The starting design is a helical minibinder of 75 residues, directed at a DnaA C-terminal domain-containing protein from Tianweitania sediminis.

Target sequence: MSQPAPPPAPVEVDAPPATRLPDRPKVTPIRTPAMATRQMIAEVAELYGCTFSEVVSDKRQRNIVDARHAAIRAVRTANPHMSLPEIGRIFNRDHSTIFHSLKQPVRAPRRRS

Starting design: DELEEVMEALSAFVRIMARSSGLSYREVRPALKRILRERLRRNPGATRDERWEMAHAAVYAAISALRELRRRRRQ

The binder lays its first and third helices against a helical face of the target. Helix 1 covers the target's Met40, Glu43 and Leu47, both helices meet the target's stretch from Ala70 to Ala78, and helix 3 also reaches the target's C-terminal loop near Ala108. All structures and outcomes here come from a structural model and, though plausible, have not been tested by experiment. Each variant is built on the working design, the best so far, and compared with it.

The first variant combines I16V and W52F. The binder's Ile16 packs against the target's Glu43 and Leu47, and its Trp52 against the target's Ala108. Predicted affinity falls sharply, and the model cannot place the binder reliably. Both side chains shrink, so lost packing is plausible at either site.

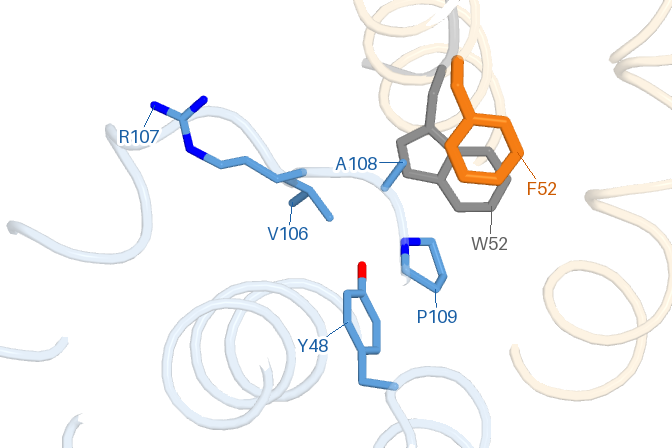
W52F overlaid on the earlier pose near the target's Arg107, Ala108 and Pro109, with the old side chain gray, the new one orange and target residues blue. Throughout, dashed lines are the polar contacts of just the one model drawn; the text counts only contacts that most of the models share.

Next come F13W and W52I, replacing the binder's aromatic contacts with the target's Leu47 and Ala108, respectively. This variant underperforms in silico and has no dependable pose. Tryptophan may be too bulky at position 13, but its effect cannot be separated from its partner's.

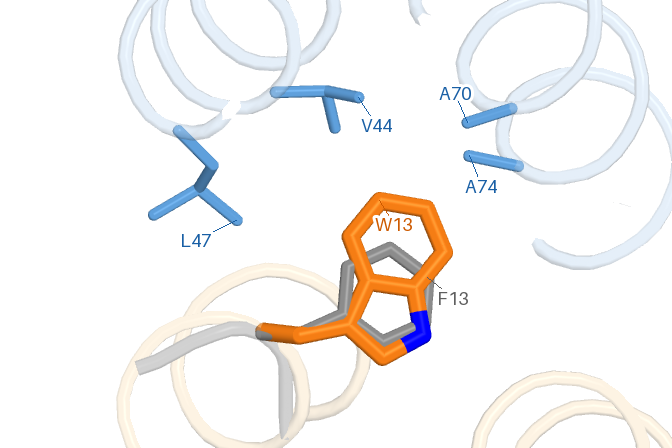
F13W overlaid on the earlier pose, with the target's Val44, Leu47, Ala70 and Ala74.

I16L reshapes the side chain lying on the target's Glu43 and Leu47, while E53R replaces a glutamate that grazes the target's Val106 and Arg107. Computed binding goes down steeply, leaving the placement uncertain. Leucine may fit less well, or the new arginine may be repelled by the target's arginine-rich loop.

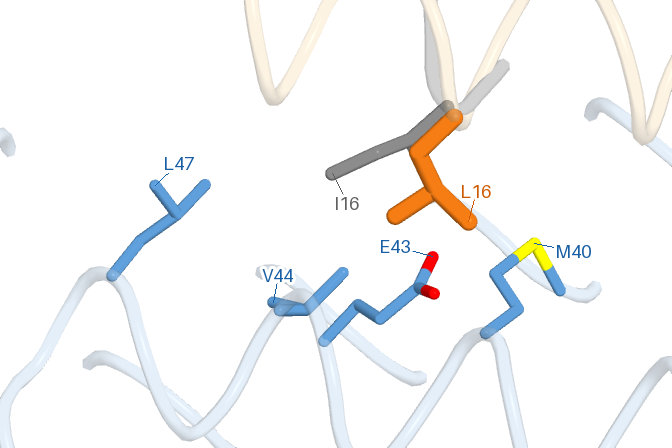
I16L among the target's Met40, Glu43, Val44 and Leu47.

Y60V and I63T both lie in helix 3. The binder's Tyr60 packs on the target's Arg73, Ala74 and Thr77 and hydrogen-bonds to the backbone of its Ala70; the binder's Ile63 also rests on that threonine. The pair ranks far lower, with no trustworthy complex. Smaller side chains probably leave this patch poorly covered.

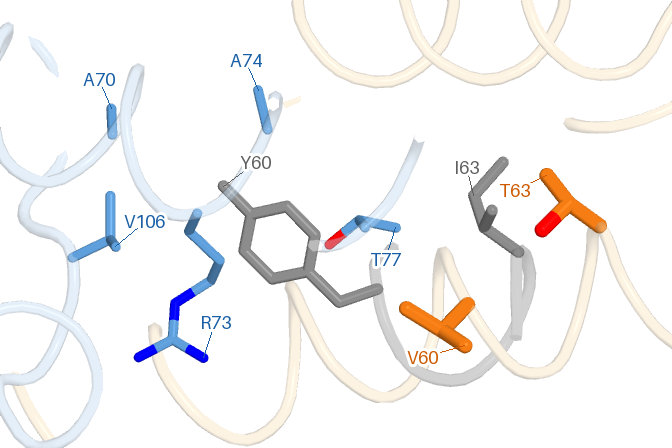
Y60V and I63T facing the target's Ala70, Arg73, Ala74 and Thr77.

Another variant enlarges the same tyrosine with Y60W and adds H56V, at a histidine that brushes the target's Val106. Predicted affinity drops greatly, and no pose is convincing. The larger ring may not fit, though valine, a poor helix former, could also be responsible.

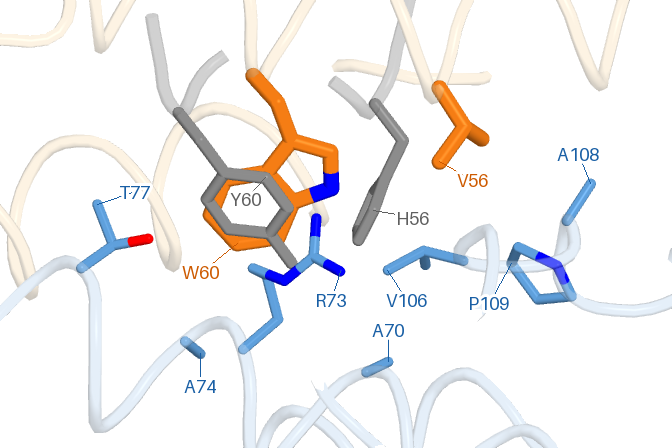
Y60W and H56V with the target's Arg73, Thr77, Val106 and Ala108.

R19V stands alone. The binder's Arg19 forms a salt bridge with the target's Glu43 but also lies near a like charge, the target's Arg31. The variant badly underperforms in silico, and its placement is unresolved. Valine can form no salt bridge, which suggests that the attraction is worth more than the repulsion costs.

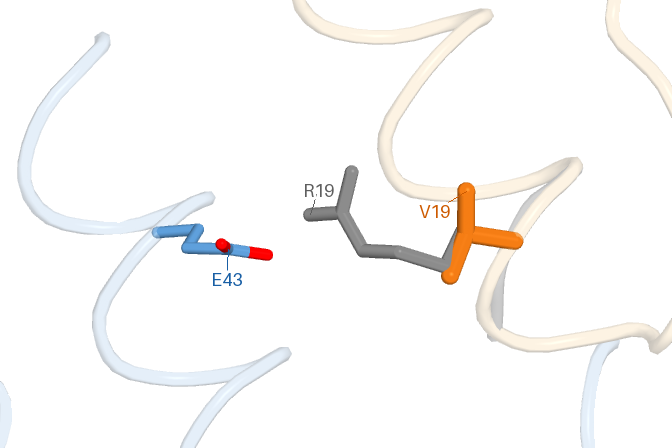
R19V overlaid on the earlier pose beside the target's Glu43.

R19V is then paired with M17A, which shortens a methionine lying on the target's Ala74 and Thr77. Computed binding goes far down, again without a reliable pose. Since R19V does this by itself, we learn little about the methionine.

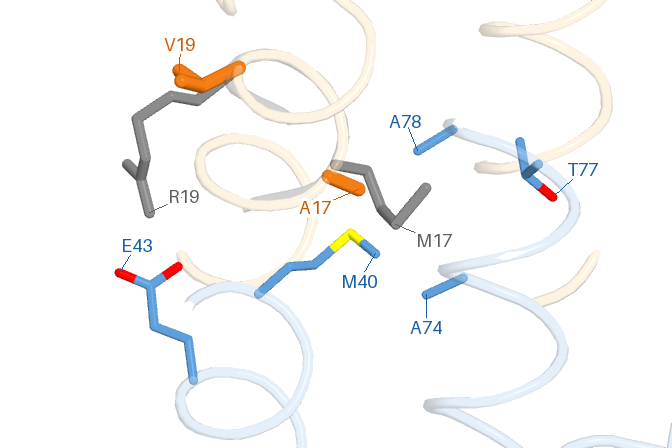
M17A and R19V overlaid on the earlier pose, with the target's Met40, Glu43, Ala74 and Thr77.

I16T and W52D put polar groups where the binder packs on the target's Glu43 and Leu47 and on its Ala108. The result ranks much lower, and the model settles on no clear arrangement. Lost hydrophobic contact is a reasonable guess. All three substitutions of Ile16 have accompanied large losses, although none is tested alone.

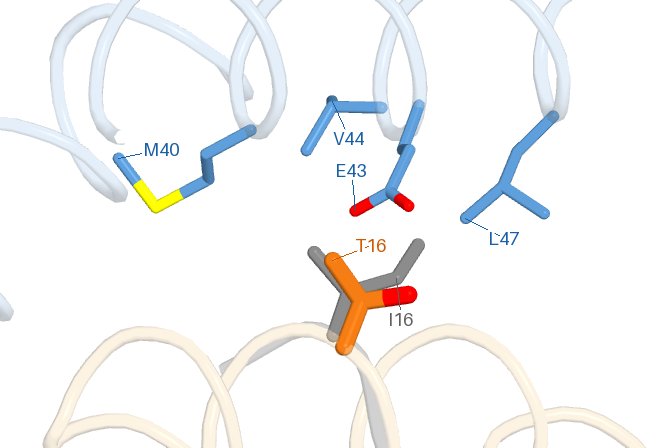
I16T overlaid on the earlier pose, with the target's Met40, Glu43, Val44 and Leu47.

A57D changes a helix 3 alanine that has no steady contact with the target. Predicted affinity rises sharply. The new aspartate forms a salt bridge with the target's Arg73, while the binder's Tyr60 loses its backbone hydrogen bond. Pairing a charge at a previously unused position probably more than repays that loss. This variant becomes the working design.

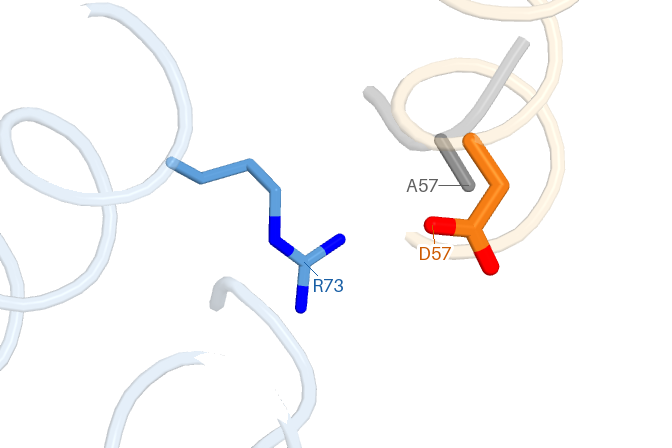
A57D beside the target's Arg73.

A9D and R71E add negative charge at two other binder positions lacking steady target contacts. Computed binding goes down. The binder's Asp9 finds no partner, and its Glu71 only skims the target's His81. The contacts do not explain the decline, but extra negative charge is evidently not enough in itself.

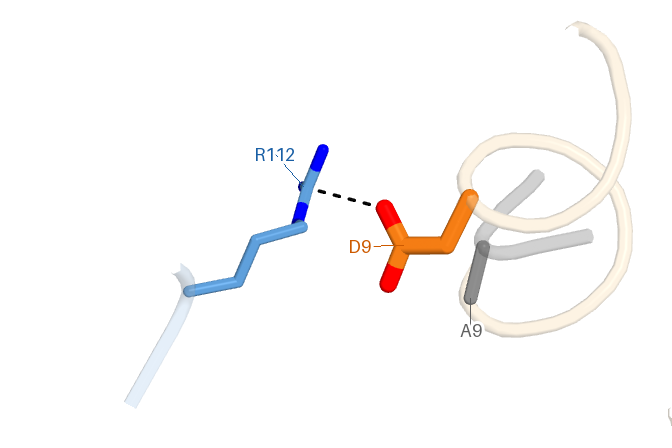
A9D with the target's Arg112.

E53D shortens a glutamate that now forms a salt bridge with the target's Arg107, and Y60F removes the hydroxyl from the ring packed on the target's Arg73 and Thr77. Together they outperform the working design in silico, and the pose shifts. The binder's Asp53 packs on the target's Arg107, forms salt bridges with it and Arg110, and hydrogen-bonds to the backbone of the target's Ala108. The binder's Phe60 reaches the target's Ala74 and Val106 as well.

Along the target's loop, the binder's His56 trades Val106 for Ala108 and Pro109, its Asp49 packs on Arg110, and its Trp52 leaves Arg107 and Pro109. The shorter acid may draw the loop closer, and the hydroxyl may be dispensable once its hydrogen bond is gone. Neither substitution can be credited alone, and both are carried forward.

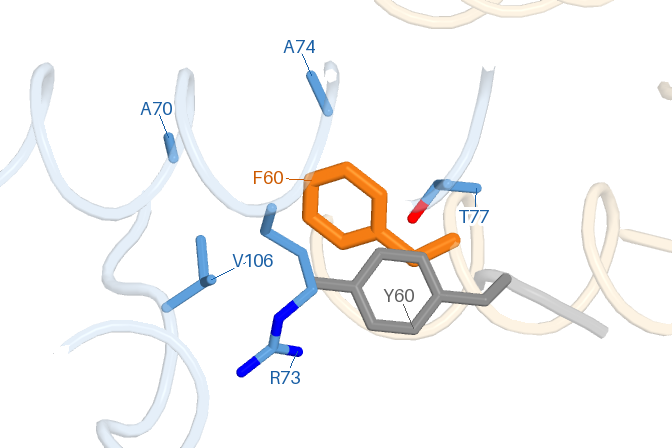
Y60F with the target's Arg73, Ala74, Thr77 and Val106.

E5Q, at a binder position with no steady target contact, accompanies D53S, at the aspartate holding the target's Arg107, Ala108 and Arg110. Predicted affinity falls a long way. Serine makes only a hydrogen bond to the backbone of the target's Val106, and the binder's Asp49 loses its packing and salt bridge with the target's Arg110. Loss of charge pairing along the loop is the likeliest cause, though the substitutions are not tested separately.

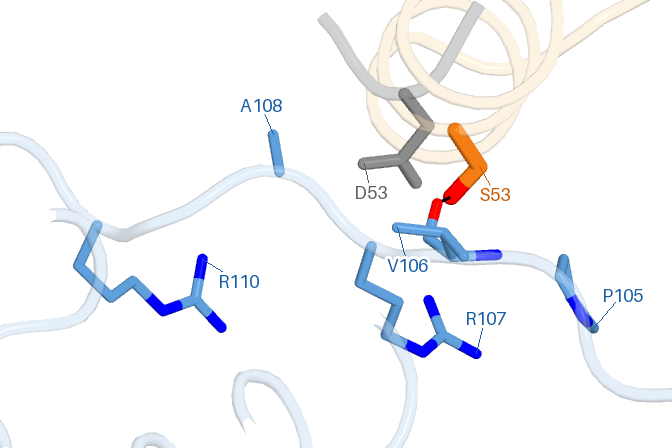
D53S beside the target's Val106, Arg107, Ala108 and Arg110.

D53W replaces the same aspartate, together with W52I at a tryptophan that now only grazes the target's Ala108. This variant ranks far lower. The binder's Ile52, Trp53 and His56 pack on the target's Ala108, Arg107 and Val106, respectively, but the salt bridges from binder positions 49 and 53 disappear. Packing seems a poor substitute for an acid here, consistent with the serine and arginine variants.

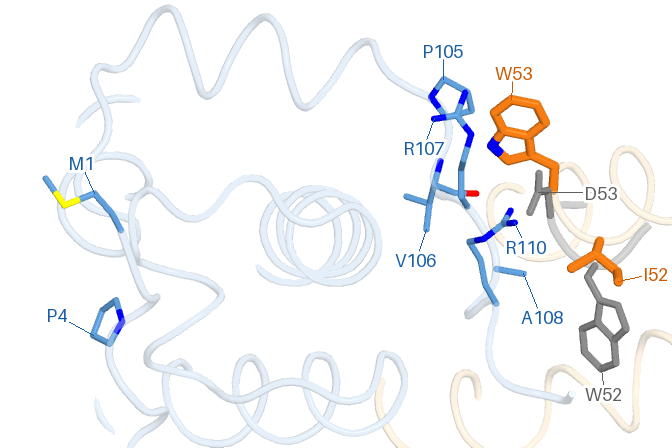
D53W and W52I with the target's Pro105, Val106, Arg107, Ala108 and Arg110.

A12P and F13L alter neighbors in helix 1, where the alanine brushes the target's Leu47 and the phenylalanine packs on it. Computed binding goes up. Both new residues keep those same contacts. Elsewhere, the binder's Met17 gains the target's Met40, and its Asp57 gains packing on the target's Pro105 and a hydrogen bond to the backbone of the target's Val106; the binder's Asp49 loses its salt bridge. Proline usually disturbs a helix, so a subtle reseating is possible, but the local contacts do not explain the gain. Both substitutions join the working design.

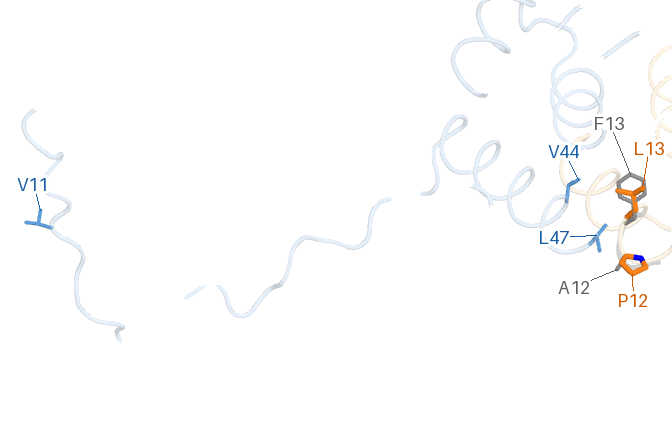
A12P and F13L near the target's Val44 and Leu47.

W52R, on its own, replaces the tryptophan grazing the target's Ala108. Predicted affinity holds about level. The arginine packs on that alanine and hydrogen-bonds to the backbone of the target's Pro109, but sits near the target's positively charged Arg111. These effects may cancel, and the working design keeps its tryptophan.

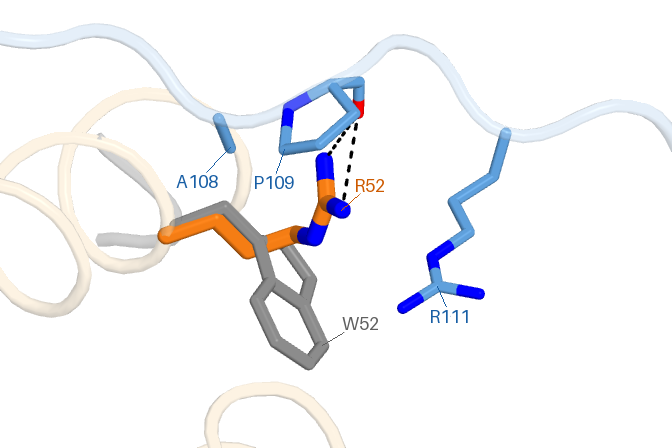
W52R with the target's Ala108, Pro109 and Arg111.

D57W replaces the aspartate that pairs with the target's Arg73 and holds its Pro105 and Val106. The variant underperforms heavily in silico. Of those contacts only packing on the arginine is present, and the pose shifts. The binder's Trp52 takes up the target's Arg107 and Ala108 as its Asp53 releases them. With alanine also much poorer at position 57, a small, negatively charged side chain appears to be what suits this site.

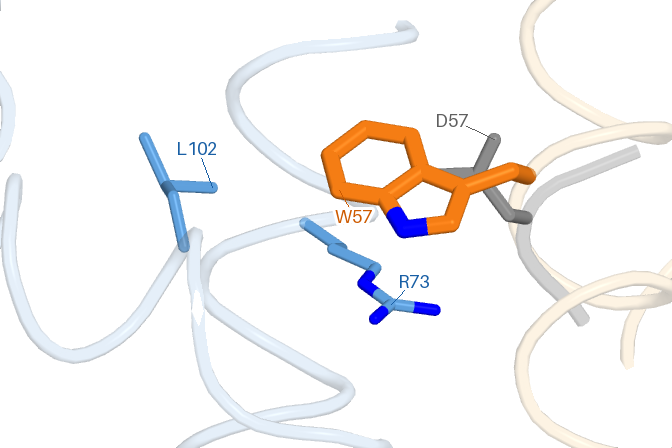
D57W with the target's Arg73 and Leu102, the earlier binder overlaid on the new pose.

The best design overall carries A12P, F13L, E53D, A57D and Y60F. It ranks far higher than the starting design, and its interface is predicted with confidence.

Final design: DELEEVMEALSPLVRIMARSSGLSYREVRPALKRILRERLRRNPGATRDERWDMAHDAVFAAISALRELRRRRRQ

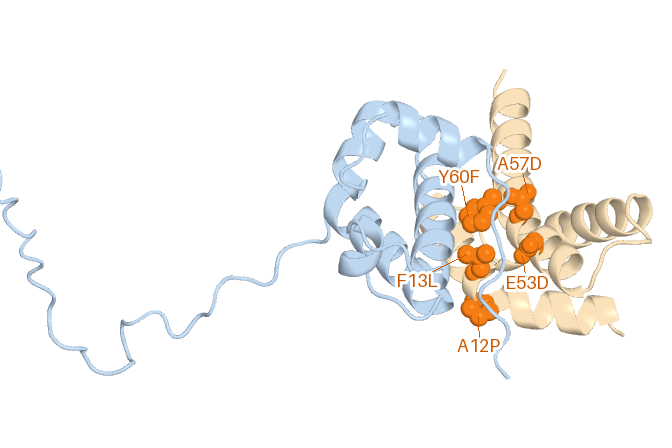
The final complex, with the target pale blue, the binder pale orange and side chains that differ from the start as orange spheres.

The predictions favor a hydrophobic center bordered by well-placed charges. In helix 1, the binder's Leu13, Ile16 and Met17 cover the target's Met40, Val44, Leu47 and Ala74. In helix 3, its Phe60 and Ile63 converge on the target's Thr77, and its Arg67 hydrogen-bonds to the target's backbone at Thr77 and Ala78. The clearest preferences are for arginine at binder position 19, facing the target's Glu43, and aspartate at 57, facing the target's Arg73. An acid at binder position 53, facing the target's Arg107, is supported by paired substitutions, while position 52 accepts tryptophan or arginine.

The predictions argue against replacing the charges at 19, 53 and 57 with neutral or bulky groups, and against adding acids that have no partner. More tentatively, they favor keeping isoleucine at 16 and a six-membered aromatic ring at 60.